Mutating a minibinder against a Shewanella algae DUF6624 protein

The target is the DUF6624 domain-containing protein from Shewanella algae.

Target sequence: MGQAPKELLDKLAATDHENTQKLKSMLNKRNWFAKSEIGEDGIDAAFLIIQHSPDIEFQEKMLPLLKQSFLNGDGITGQKVALLADRVHLSKGQKQIYGTQADVISGNVIFKPILDAETVDKRRAEMKLPPLDFYKKLLEEMYGIKDHPEIDLN

Starting binder sequence: QDFSGMSDEEVLVYLEEQRFELAVEIWHMIFKGEELSDRDKKRIRFMEGLSPEEKVAVLEAAKALR

Predicted structure:
């Protein structure tokens, strides 16, 4: 089984730390960005910096602010909120709320543990997400495991 | 990088692009320099919500199945 070079993974982690510090400095005089300030691309980039941050406390602090941006229709999607919430839970040794995080092992998508899995689709719907089975098909398509022509990847 | 003269949007997009290029480099090292398709790049961006270890595992599985 191949593995990524450890040196490159360490460089990626250092980049995530540095980007976290820069983002914090940009947020110094505001809670979060309006879409009008930094555009859709800026919102996507700022979100990814938070999602990849090694600072769990920072991620937790930002989560309610990003949820408010989602509720206001101001650039953060339900998918972004769900990704961050699940990342925070998993980082704290807790089960996922929305099932956004999965392993891909020998061509199989295996979701990391999900809290109360019987009701996950109800929680996903609150974030305007499709059911977990559809998301699994999306992951299979994106990883080249199985074609699902009914899914638009563009 | 000197960020003077850049808008907040420009800085944020630049930082994410530099991280993404590093993620692409990690993918190339796993696959011994094979050029990434546009579809592979979309897969990497879609999967940026995963840990670095999960992203590597995903890219390895996707490559093995193509």
């Amino acid at each position: 089984m191949g593995q990524a070079p450890k040196e490159l993974l360490d460089k990626l982690a250092a980049t995530d730390h540095e980007n976290t510090q820069k983002l914090k400095s940009m947020l110094n005089k505001r809670n979060w960005f309006a879409k009008s300030e930094i555009g859709e691309d800026g919102i996507d980039a700022a979100f990814l910096i938070i999602q990849h941050s090694p600072d769990i406390e920072f991620q937790e602090k930002m989560l309610p602010l990003l949820k408010q941006s989602f509720l206001n229709g101001d650039g953060i999607t339900g998918q972004k909120v769900a990704l961050l919430a699940d990342r925070v839970h998993l980082s704290k040794g807790q089960k996922q709320i929305y099932g956004t995080q999965a392993d891909v092992i020998s061509g199989n998508v295996i979701f990391k543990p999900i809290l109360d899995a019987e009701t996950v689709d109800k929680r996903r719907a609150e974030m305007k997400l499709p059911p977990l089975d559809f998301y699994k098909k999306l992951l299979e398509e994106m990883y080249g495991i199985k074609d699902h022509p009914e899914i638009d990847l563009n | 990088q000197d960020f003077s003269g850049m808008s907040d949007e420009e800085v944020l997009v630049y930082l994410e692009e530099q991280r993404f290029e590093l993620a692409v480099e990690i993918w190339h090292m796993i696959f011994k320099g094979e050029e990434l398709s546009d579809r592979d790049k979309k897969r990497i961006r879609f999967m940026e919500g995963l840990s670095p270890e999960e992203k590597v595992a995903v890219l390895e599985a996707a490559k093995a199945l193509r």

All structures and binding effects described here are predicted by computation, and none has been measured.

Trial 1. Glu48Leu replaces a glutamate in the binder's second helix that lies against target Leu48 and makes a backbone hydrogen bond to target His52. The predicted effect is positive, and the mutant becomes the working design. The leucine has no lasting contact with the target, so new packing does not explain the gain. Removing a charge that is costly to shield from water may be what helps.

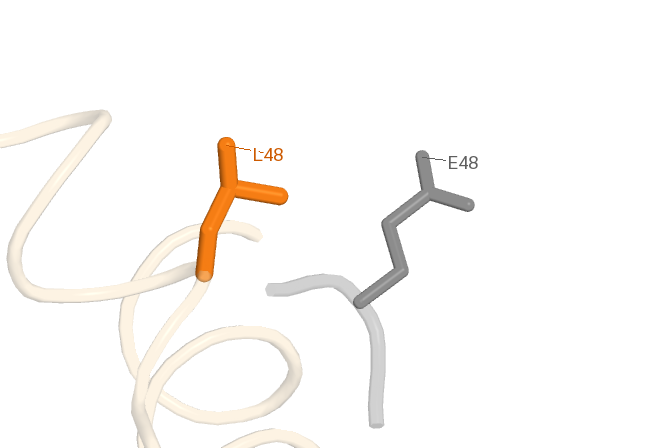
Glu48Leu, with the old binder overlaid on the new pose, the old side chain gray and the new one orange; target residues, otherwise blue, are too distant to appear. Each close-up shows one of several predicted models, with close polar atoms joined by dashes; the text counts only contacts that most of the models share.

Trial 2. Glu16Lys reverses a charge in the first helix, where the glutamate touches target Ala45 and Leu48. The mutation is predicted to improve binding and is kept. The binder shifts, and the lysine retains those neighbors while forming a salt bridge with target Asp44. A positive side chain probably suits this acidic stretch of the target better than a negative one.

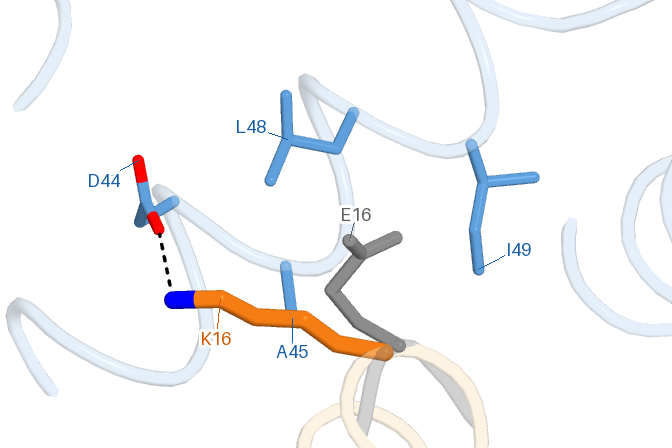
Glu16Lys beside target Asp44, Ala45, Leu48 and Ile49.

Trial 3. Leu48Glu puts glutamate back in place of the binder leucine, which has no stable partner on the target. The result is a poorer predicted binder, so leucine stays. In a shifted pose, the glutamate touches target Leu48 and His52 and recovers its backbone hydrogen bond. Added contacts need not be beneficial: these may not repay the cost of holding a carboxylate against a hydrophobic side chain.

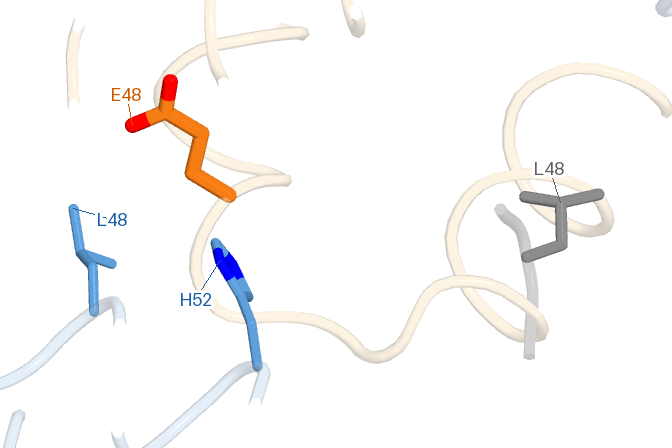
Leu48Glu with target Leu48 and His52, the old binder superimposed on the new pose.

Trial 4. Leu15Ile and Lys32Pro are made together. In the first helix, binder Leu15 meets target Asn19, Lys22 and Ile49, while binder Lys32 sits in a loop without a regular target contact. The pair is computed to be favorable and joins the working design. Ile15 keeps target Asn19 and Ile49 but leaves Lys22, and Pro32 stays off the interface. The binder resettles, gaining salt bridges from its Lys16 to target Asp41 and from its Arg39 to target Glu141. Either the reshaped side chain or a stiffer loop could be responsible.

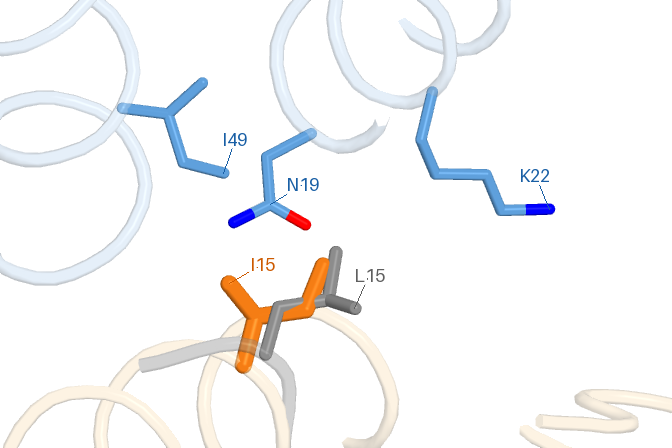
Leu15Ile near target Asn19, Lys22 and Ile49.

Trial 5. Gly49Pro changes a loop glycine whose backbone hydrogen bonds to target Arg87, and Pro52Val changes a third-helix proline resting on target Leu9 and Leu12. Together they have a positive predicted effect, and both are carried forward. Pro49 keeps the hydrogen bond and nestles against target Phe47, Leu48 and Leu83, while Val52 touches the same leucines as its predecessor. Covering a hydrophobic patch with the proline ring is a plausible reason, although neither mutation is tested alone.

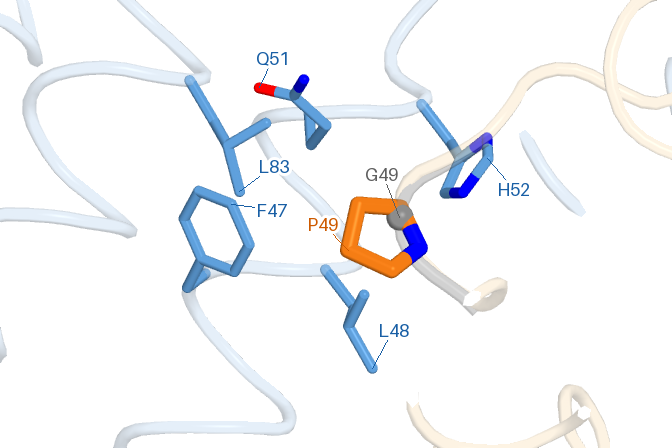
Gly49Pro among target Phe47, Leu48, Gln51, His52 and Leu83.

Trial 6. Gln18Met alters a first-helix glutamine that only grazes target Thr15 and Asn19. Predicted binding is essentially unchanged, and the working design keeps glutamine. The methionine finds no consistent partner, which suggests that this position is too peripheral for extra hydrophobicity to matter.

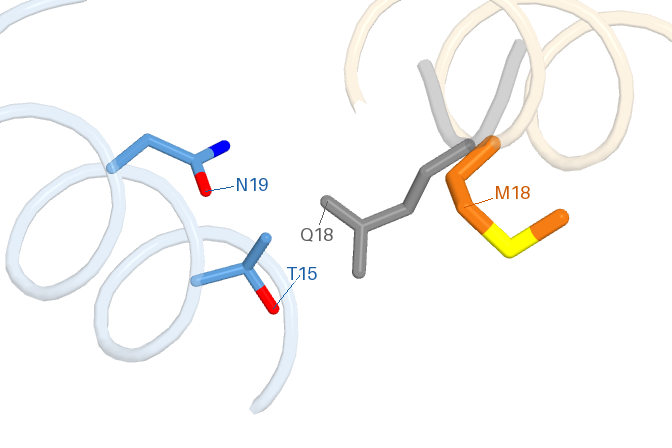
Gln18Met with target Thr15 and Asn19.

Trial 7. Asp8Tyr and Ala62Tyr add aromatic rings to the first and third helices. Binder Asp8 touches target Met26 and forms a salt bridge with target Arg30, while binder Ala62 brushes target Tyr143, Gly144 and Ile145. The computed effect is neutral, and neither mutation is kept. Tyr8 stays against target Met26 without the salt bridge, and Tyr62 reaches target Gly144. Gains and losses may cancel, or both sites may contribute little.

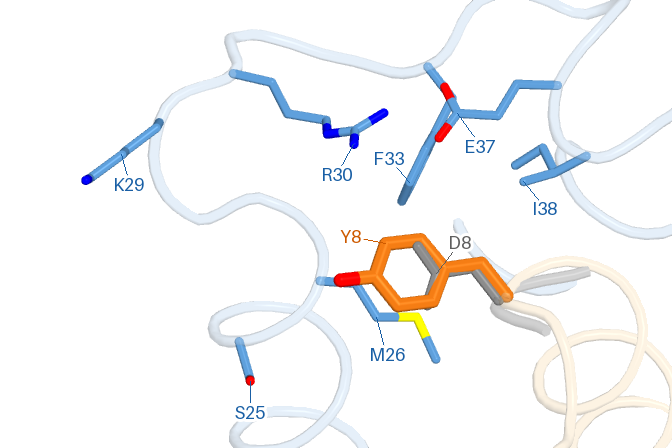
Asp8Tyr and nearby target residues, including Met26, Arg30, Phe33 and Ile38.

Trial 8. Glu9Asp shortens a first-helix side chain lying against target Ile38, and Leu50Met replaces a loop leucine in contact with target Tyr143. Binding is predicted to stay about the same, so the working design is left alone. Each new residue keeps its predecessor's partner, probably because both mutations preserve the original chemistry, one acidic and the other hydrophobic.

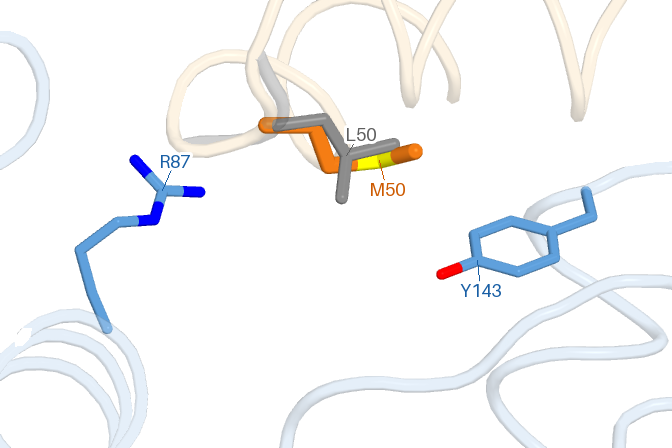
Leu50Met near target Arg87 and Tyr143.

Trial 9. Leu48Lys and Leu50Glu place charges at the end of the second helix and in the following loop. In the working design's current pose, binder Leu48 touches target Leu48 and makes a backbone hydrogen bond to target His52, and binder Leu50 leans on target Tyr143. The predicted effect is strongly negative, and both mutations are discarded. The pose changes: Lys48 ends up against the likewise positive target Arg87, Glu50 has no lasting contact, and binder Lys16 loses its salt bridge to target Asp41. Repulsion and lost hydrophobic contact are likely causes, but the share of each mutation is unknown.

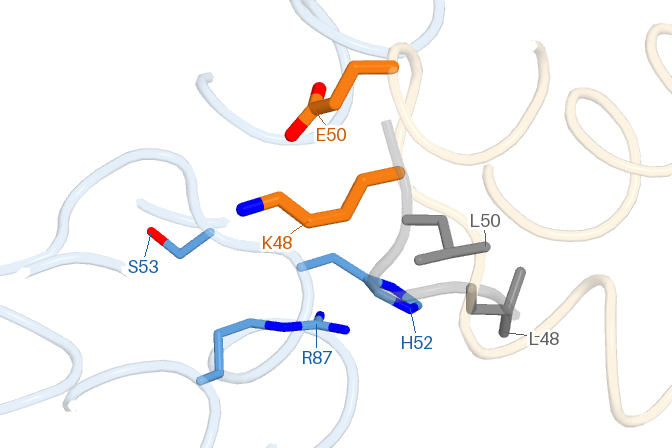
Leu48Lys and Leu50Glu with target His52, Ser53 and Arg87, the old binder overlaid on the new pose.

Trial 10. Glu9Asn and Leu12Gly both fall in the first helix. Binder Glu9 contacts target Ile38, and binder Leu12 sits among target Met26, Phe33, Ile38, Gly42, Ala45 and Ala46. The combination is predicted to impair binding and is dropped. Both new residues merely skim the target, and binder Asp8 loses its salt bridge to target Arg30. Glycine probably leaves a hydrophobic pocket empty and may also loosen the helix, though the asparagine could contribute as well.

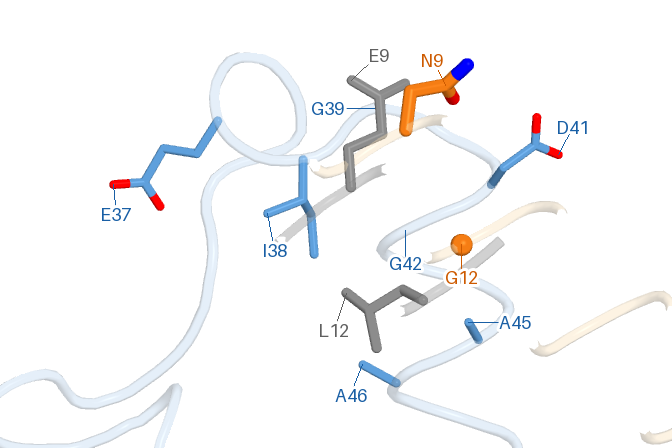
Leu12Gly and Glu9Asn opposite target residues including Ile38, Asp41, Gly42, Ala45 and Ala46.

Trial 11. Phe46Met removes a second-helix ring that lies across target Leu138, Leu139, Met142 and Tyr143. The mutant is about as good a predicted binder as the working design, which retains phenylalanine. Methionine holds on to target Met142 alone, while binder Arg43 gains a hydrogen bond to that residue's backbone. The ring's wider reach appears dispensable, or else the new bond compensates.

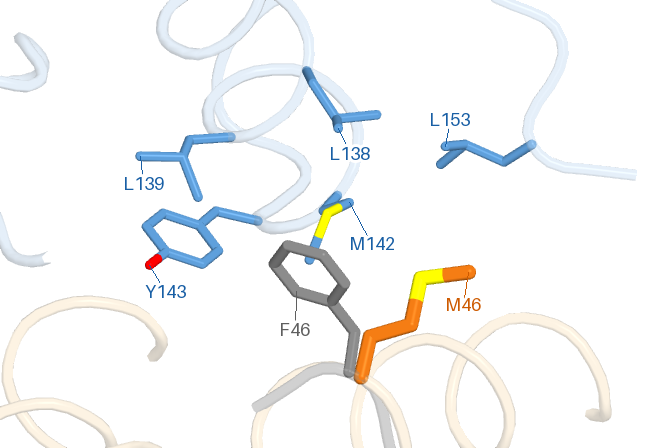
Phe46Met with target Leu138, Leu139, Met142, Tyr143 and Leu153.

Trial 12. Phe3Leu changes a residue in the binder's N-terminal loop that rests against target Lys22. Little difference in binding is predicted, and Phe3 remains. The leucine makes only glancing contact with that lysine, and binder Val11 loses touch with it too, so packing at this spot seems to count for little.

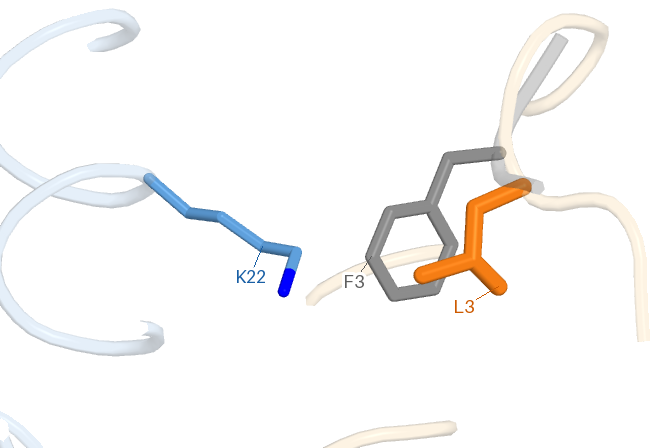
Phe3Leu next to target Lys22.

Trial 13. Glu25Gln is paired with Arg43Lys. Binder Glu25, in the first helix, forms a salt bridge with target Lys11. Binder Arg43, in the second, touches target Met142 and engages target Glu141 through a salt bridge and a hydrogen bond to its backbone. The pair is computed to be neutral and is not adopted. Gln25 disengages, and Lys43 keeps only the methionine contact. The lost polar interactions may be worth little because water competes for such groups at a protein surface.

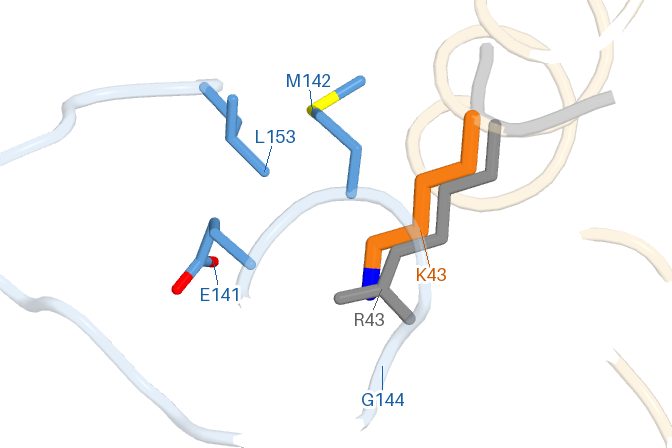
Arg43Lys with target Glu141, Met142, Gly144 and Leu153.

Trial 14. Glu53Asn and Glu54Lys alter neighbors in the third helix, where Glu53 lightly contacts target Leu9 and Glu54 forms a salt bridge with target Arg87. Predicted binding hardly moves, and both glutamates stay. Asn53 meets target Gln3 and hydrogen bonds to the backbone of target Ala4. Lys54 pairs with target Asp103 and bonds to the backbone of target Ala102, but also approaches the positive target Lys112. This looks like an even trade of polar contacts.

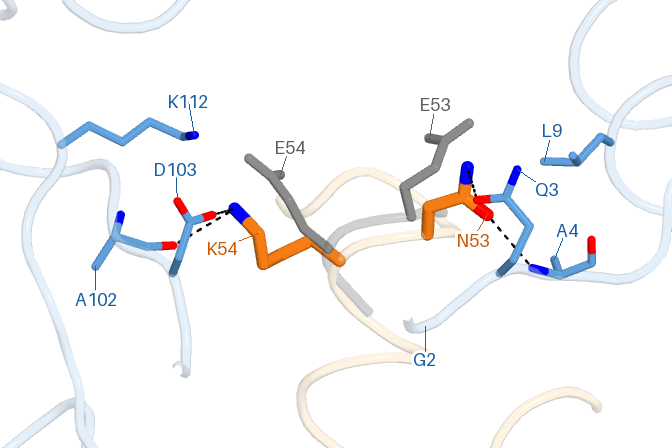
Glu54Lys and Glu53Asn with target residues including Gln3, Ala4, Ala102, Asp103 and Lys112.

Trial 15. Leu12Asn substitutes a polar side chain of similar size for the binder leucine surrounded by target Met26, Phe33, Ile38, Gly42, Ala45 and Ala46. The mutation is computed to be unfavorable, and leucine is retained. Asparagine reaches only target Met26. This single mutation shows that the position matters in its own right, and together with the glycine variant it suggests that the pocket needs nonpolar bulk.

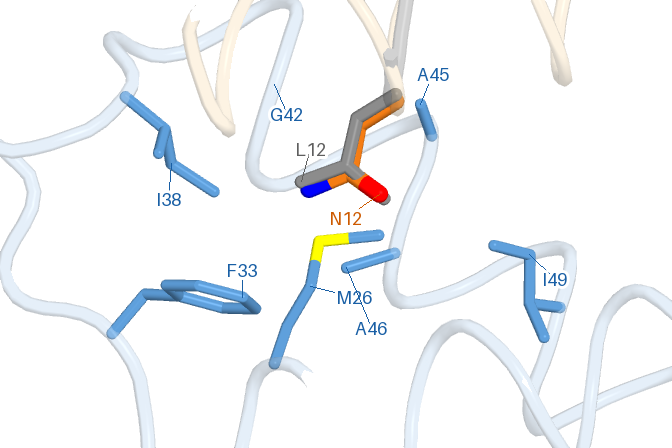
Leu12Asn among target Met26, Phe33, Ile38, Gly42, Ala45, Ala46 and Ile49.

Trial 16. Lys42Arg replaces a second-helix lysine that hydrogen bonds to target Asn154. The predicted effect is negligible, and the mutation is set aside. Arginine loses the bond and makes only faint contact with target Met142 and Asp152. That bond, at the very end of the target chain, probably adds little.

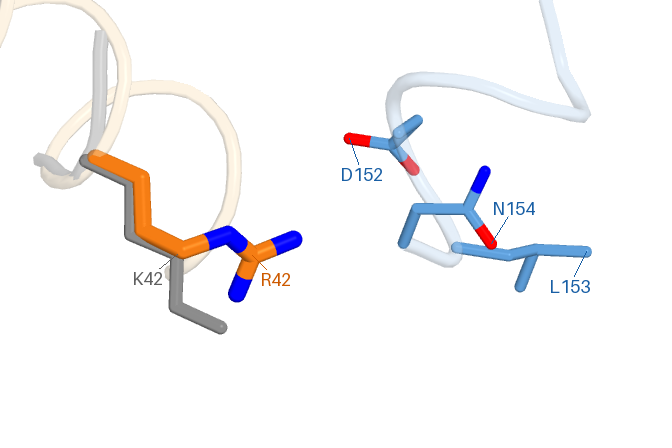
Lys42Arg near target Asp152, Leu153 and Asn154.

The best design overall is the working design from trial 5, carrying Leu15Ile, Glu16Lys, Lys32Pro, Glu48Leu, Gly49Pro and Pro52Val. It is a far better predicted binder than the starting design, and its interface is modelled with confidence.

Final binder sequence: QDFSGMSDEEVLVYIKEQRFELAVEIWHMIFPGEELSDRDKKRIRFMLPLSVEEKVAVLEAAKALR

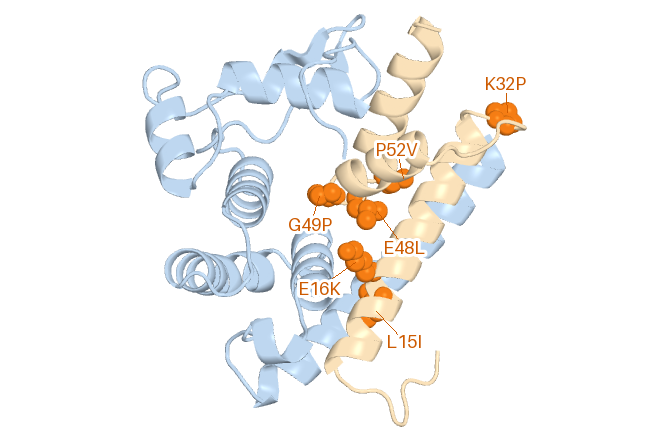
The final complex, with the target pale blue, the binder pale orange and the side chains that differ from the start shown as orange spheres.

Against this target, the predictions favor hydrophobic anchors supported by a well-placed positive charge. On the binder's first helix, they favor leucine at position 12, filling the pocket around target Met26, Phe33 and Ile38, and lysine at position 16, facing target Asp41 and Asp44. Where the second helix ends, they favor a nonpolar stretch of Leu48, Pro49 and Leu50, which covers target Phe47, Leu48, Leu83 and Tyr143. Of that stretch, only position 48 is tested alone, and the support for binder Ile15, Pro32 and Val52 likewise comes from paired mutations.

The predictions disfavor glycine or asparagine at binder position 12, glutamate at 16 or 48, and especially the charged pair of lysine at 48 and glutamate at 50. They are largely indifferent to replacing binder Phe3 with leucine or Phe46 with methionine, and to the tested changes in polar contacts at positions 8, 25, 42, 43, 53 and 54.